# Nanobody mutations against a plasmid stabilization protein

Target, a plasmid stabilization protein from the Parcubacteria group: MDRVTKFLNKLSQKERNVIKEVLEKVKFGNIAKLDIKKLKGLDNCFRIRKGEIRIIYRIDENKEVFLLSIERKNDNTYKFL

Starting nanobody, numbered sequentially: QVQLVETGGGLVQPGGSLKLSCAASGSSISNYDVGWYRQAPGKQRELVATMSPIGIIDSEDSVKGRFTISRDNAKNTVYLQMNSLKPEDTAVYYCNAYGLSYRVSGYWGQGTQVTVSS

All structures and binding effects here are predicted, not measured.

## 1. T50Q

Q: Is T50Q, in CDR2, predicted to make a better binder?

A: No, a worse one. Threonine hydrogen-bonds and packs with the target's Q13 and N17. The longer glutamine keeps only the Q13 packing and N17 bond, and may unsettle its neighbors: binder D33, Y37 and L47 lose contacts with target Q13, K20 and N17, respectively.

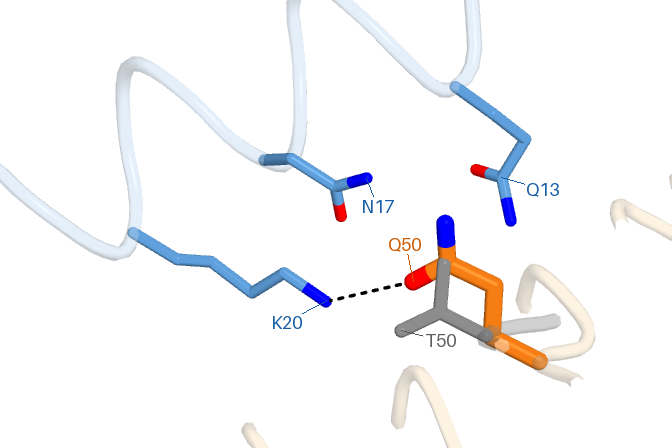
T50Q with target Q13, N17 and K20; close-ups show old side chains gray, new ones orange and target residues blue. Here and below, any dashes link polar atoms that lie close in one sampled model; some don't hold up in repeat predictions, and the text doesn't count them.

## 2. S101I

Q: What is the net effect on predicted binding when CDR3 acquires S101I?

A: A net loss. Serine grazes the target's L67, and isoleucine only brushes its T5, so the added bulk buys little. Binder L47 and T50 also stop packing against target N17.

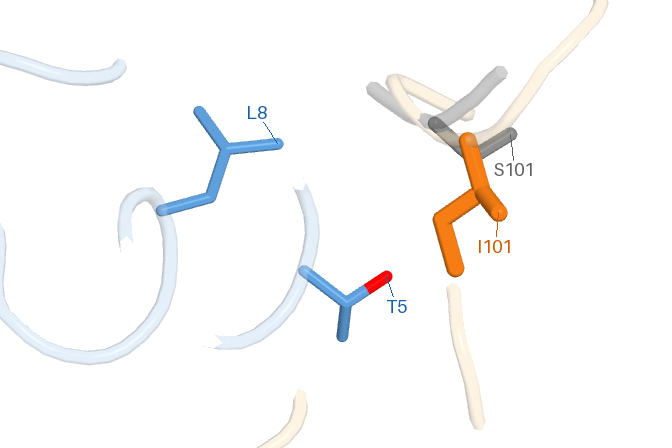
S101I with target T5 and L8.

## 3. V104A

Q: With V104A in CDR3, would you expect a stronger or weaker binder?

A: Weaker, as modelled. The backbone hydrogen bond to target V65 survives, but alanine seems too short for the hydrophobic patch of target L23, V65 and L67 that valine covers. Binder L47 also loses target N17.

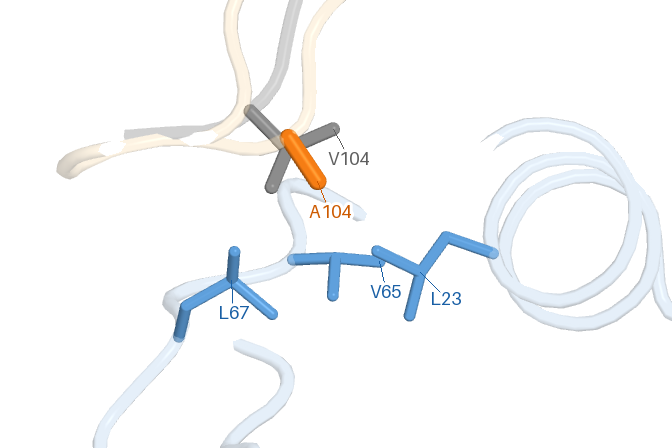
V104A with target L23, V65 and L67.

## 4. S101Q

Q: Predict the consequence of S101Q for target engagement.

A: Probably much weaker engagement. Serine's light touch on target L67 gives way to a complex that cannot be modelled reliably. Both larger replacements fare worse, suggesting that this CDR3 position suits a small residue.

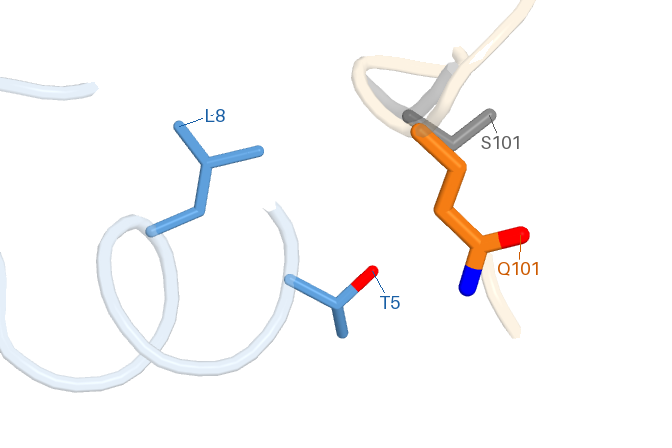
S101Q with target T5 and L8.

## 5. V104I

Q: Does V104I compromise predicted recognition of the target?

A: No, recognition is essentially unaffected. Isoleucine keeps valine's packing against target L23, V65 and L67 and the backbone bond to V65. Either branched hydrophobic residue apparently suffices, and the starting design remains the running best.

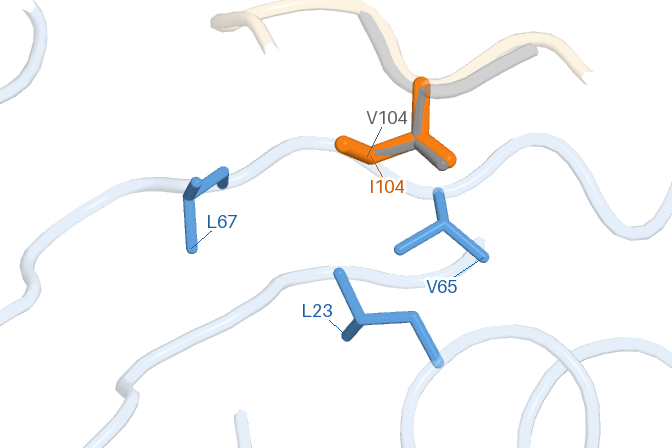
V104I with target L23, V65 and L67.

## 6. I54T

Q: Does I54T, in CDR2, make this a better binder in the predictions?

A: Yes, it does. Isoleucine only skims target N9, and threonine makes no consistent contact, so the contacts do not explain the gain. A polar residue may simply suit an exposed spot. This candidate becomes the running best.

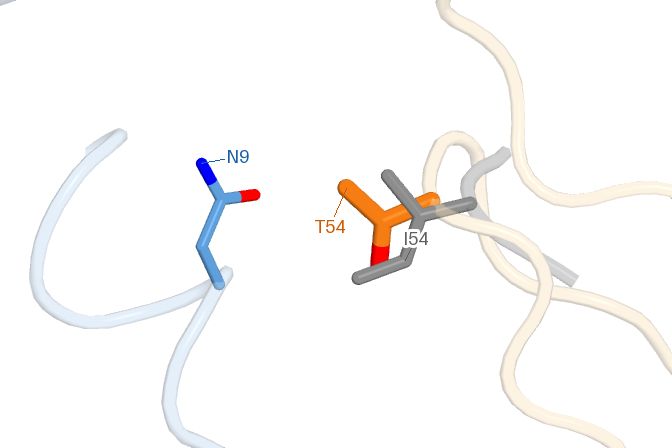
I54T with target N9.

## 7. P53V

Q: What is the net effect on computed binding when the running best takes on P53V in CDR2?

A: A net loss. Proline only grazes target R16, and valine finds no lasting partner, yet binder D33 and S52 both lose their hydrogen bonds to target Q13. Proline's rigid ring may hold the loop in a useful shape.

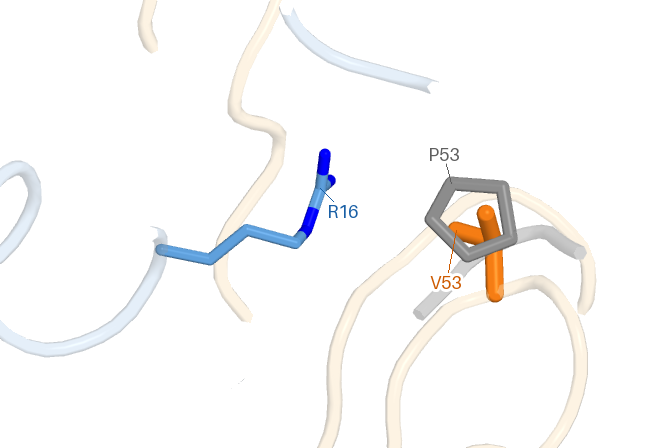
P53V with target R16.

## 8. Y102N

Q: If Y102N were made in CDR3, would you predict a stronger or weaker binder?

A: Neither; the prediction is comparable to before. Tyrosine rests against target F66, whereas asparagine hydrogen-bonds to target D2 and leans on V4. The backbone bond to target L67 persists, and the exchange looks roughly even. Y102 stays.

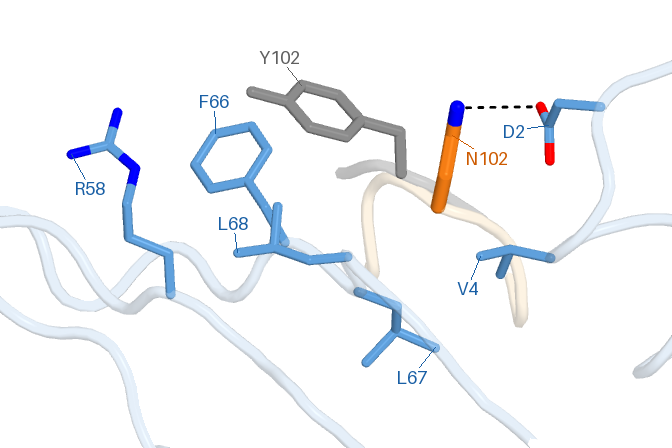
Y102N with target D2, V4, F66 and L67.

## 9. S52E

Q: Predict how S52E, in CDR2, affects target engagement.

A: Probably much weaker engagement. Serine makes a backbone hydrogen bond with target Q13, while the glutamate candidate has no dependable placement. A long, charged side chain may not fit so near the target's helix.

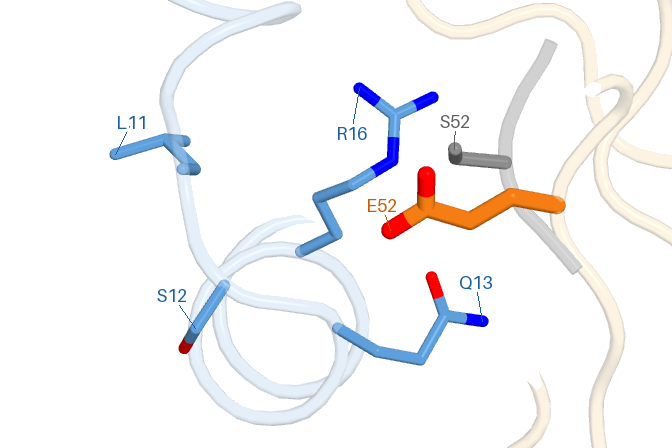
S52E with target S12, Q13 and R16.

## 10. D58E

Q: Is D58E, in CDR2, expected to compromise recognition?

A: No, predicted recognition is about the same. Glutamate still lies against target Q13 and K14 but lacks aspartate's salt bridge to K14 and hydrogen bond to N17. Those links may contribute little here. The running best keeps D58.

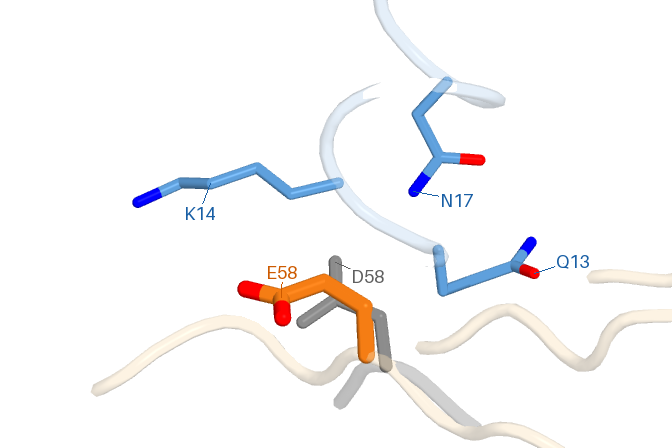
D58E with target Q13, K14 and N17.

## 11. T50I

Q: Does T50I make a better binder, as modelled?

A: No, a far worse one. Without a hydroxyl, isoleucine loses threonine's hydrogen bonds to target Q13 and N17 and only presses against Q13. Binder D58 loses its K14 packing and N17 bond, though binder T54 now meets target N9. Given T50Q, this site seems to need both small size and polarity.

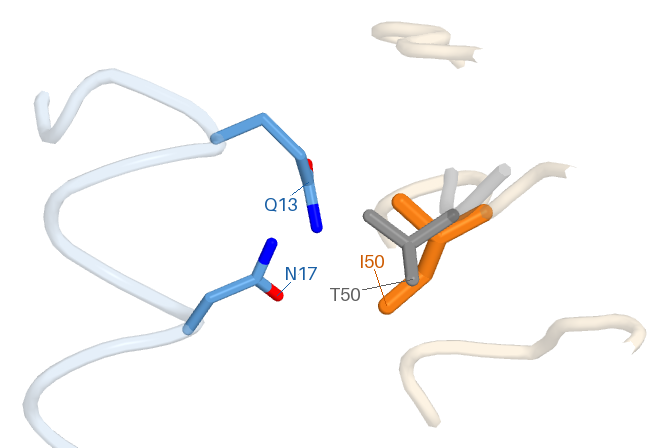
T50I with target Q13 and N17.

## 12. P53W

Q: What net effect on binding is predicted for P53W?

A: A large net loss. Proline's slight contact with target R16 is replaced by packing and a hydrogen bond with target N9. As with valine, however, binder D33 loses its bond to target Q13. New contacts apparently cannot make up for proline's likely structural role.

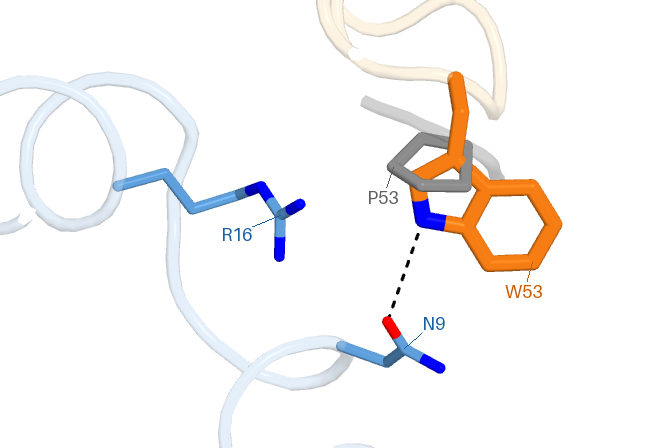
P53W with target N9 and R16.

## 13. L100V

Q: With L100V in CDR3, would you expect stronger or weaker binding?

A: Much weaker, by prediction. In the running best, leucine nestles against target L8, R16 and I19. Valine keeps L8 and picks up L23 but loses R16 and I19, suggesting that leucine's reach and shape matter as well as its hydrophobicity.

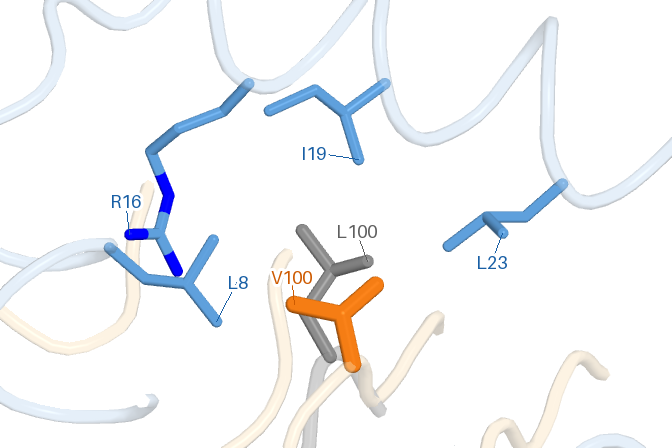
L100V with target L8, R16, I19 and L23.

## 14. Y98W

Q: Predict the consequence of Y98W, in CDR3, for engagement.

A: Probably weaker engagement. Tryptophan preserves tyrosine's packing against target K20 and E24 and adds L23, but binder L100 loses target R16. The larger ring may nudge that neighbor out of place.

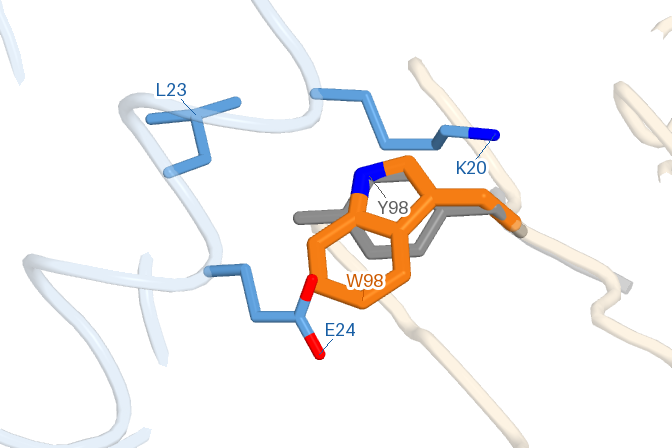
Y98W with target K20, L23 and E24.

## 15. Y98D

Q: Does Y98D compromise predicted recognition?

A: Yes, severely, and no trustworthy bound arrangement emerges. Aspartate removes the ring that lies along target K20 and E24, and its negative charge could repel E24.

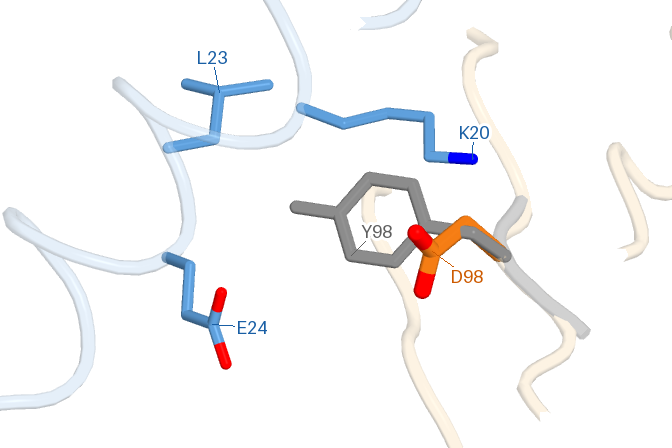
Y98D with target K20, L23 and E24.

## 16. L100S

Q: Is L100S predicted to make a better binder?

A: No, a far worse one, whose position on the target is uncertain. Small, polar serine presumably cannot replace leucine against target L8, I19 and the hydrocarbon stretch of R16.

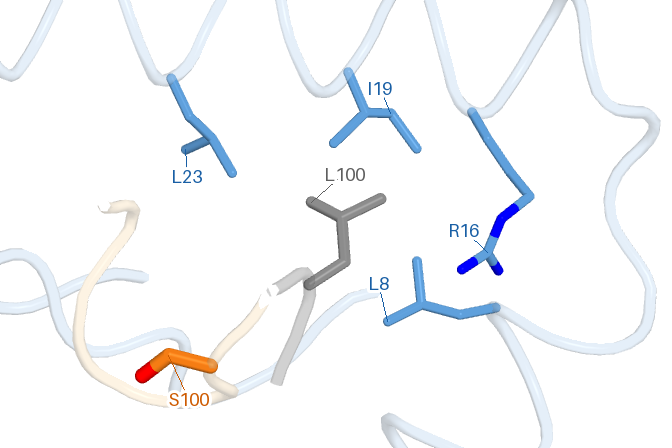
L100S laid onto the earlier design's pose, with target L8, R16, I19 and L23.

## 17. Y102I

Q: What is the net effect on modelled binding when the running best gains Y102I?

A: A net gain. Isoleucine trades tyrosine's contact with target F66 for packing against D2 and V4, keeping the backbone bond to L67. Asparagine reaches the same residues without a gain, so a nonpolar surface may suit V4 better. Although binder V104 loses target L23, this candidate becomes the running best.

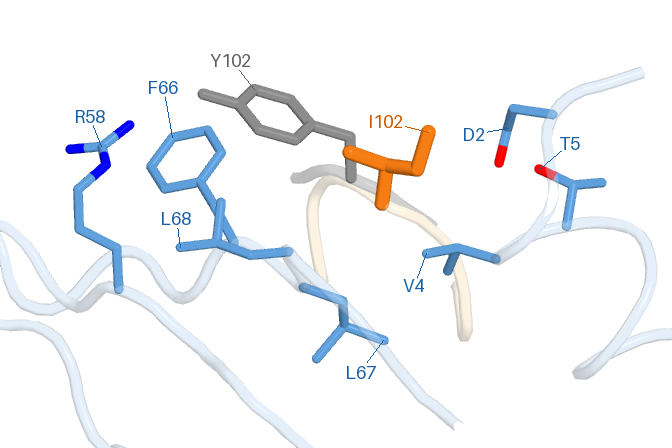
Y102I with target D2, V4, F66 and L67.

## 18. D33F

Q: If D33F were made in CDR1, would you predict a stronger or weaker binder?

A: Much weaker, with no reliable model of the complex. Aspartate hydrogen-bonds to target Q13 and forms a salt bridge with R16. Phenylalanine's side chain can do neither, and its bulk may crowd this polar site.

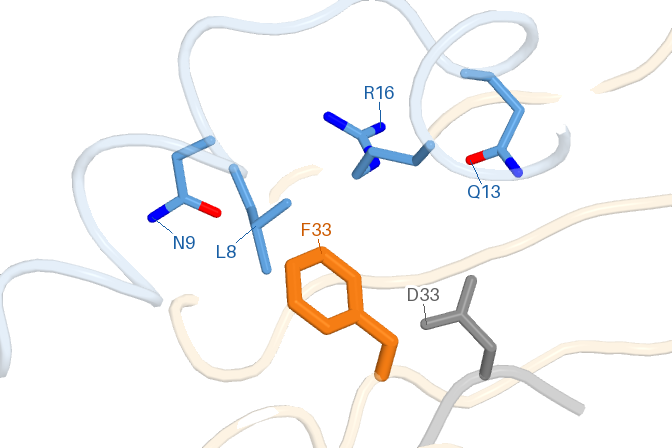
D33F with target Q13 and R16.

## What this target wants

The best design overall carries I54T+Y102I. It is predicted to bind far better than the start, with moderate confidence in the interface.

Final sequence: QVQLVETGGGLVQPGGSLKLSCAASGSSISNYDVGWYRQAPGKQRELVATMSPTGIIDSEDSVKGRFTISRDNAKNTVYLQMNSLKPEDTAVYYCNAYGLSIRVSGYWGQGTQVTVSS

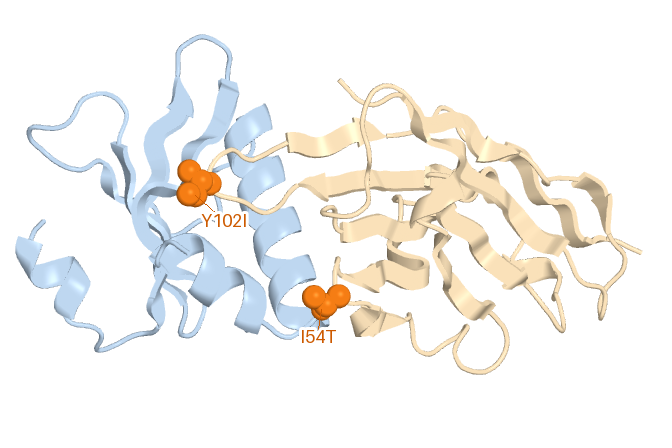
The final complex, with the target pale blue, the binder pale orange and the side chains changed by I54T+Y102I as orange spheres.

Facing the target's helical Q13, R16 and N17, the predictions favor compact polar binder residues: acidic D33, T50 with its hydroxyl, and small S52. They also favor proline at binder position 53 and threonine over isoleucine at 54, while 58 accepts either acidic residue.

In CDR3, they favor tyrosine at 98 against target K20 and E24, leucine at 100 against L8, R16 and I19, serine at 101, isoleucine at 102 against D2 and V4, and valine or isoleucine at 104. Binder residues 102 and 104 also make backbone hydrogen bonds to the target's strand at L67 and V65.

The predictions argue against enlarging binder positions 33, 50, 52 or 101, replacing P53 or Y98, and shrinking L100 or V104. An added contact is no assurance of improvement, especially when neighboring residues lose theirs.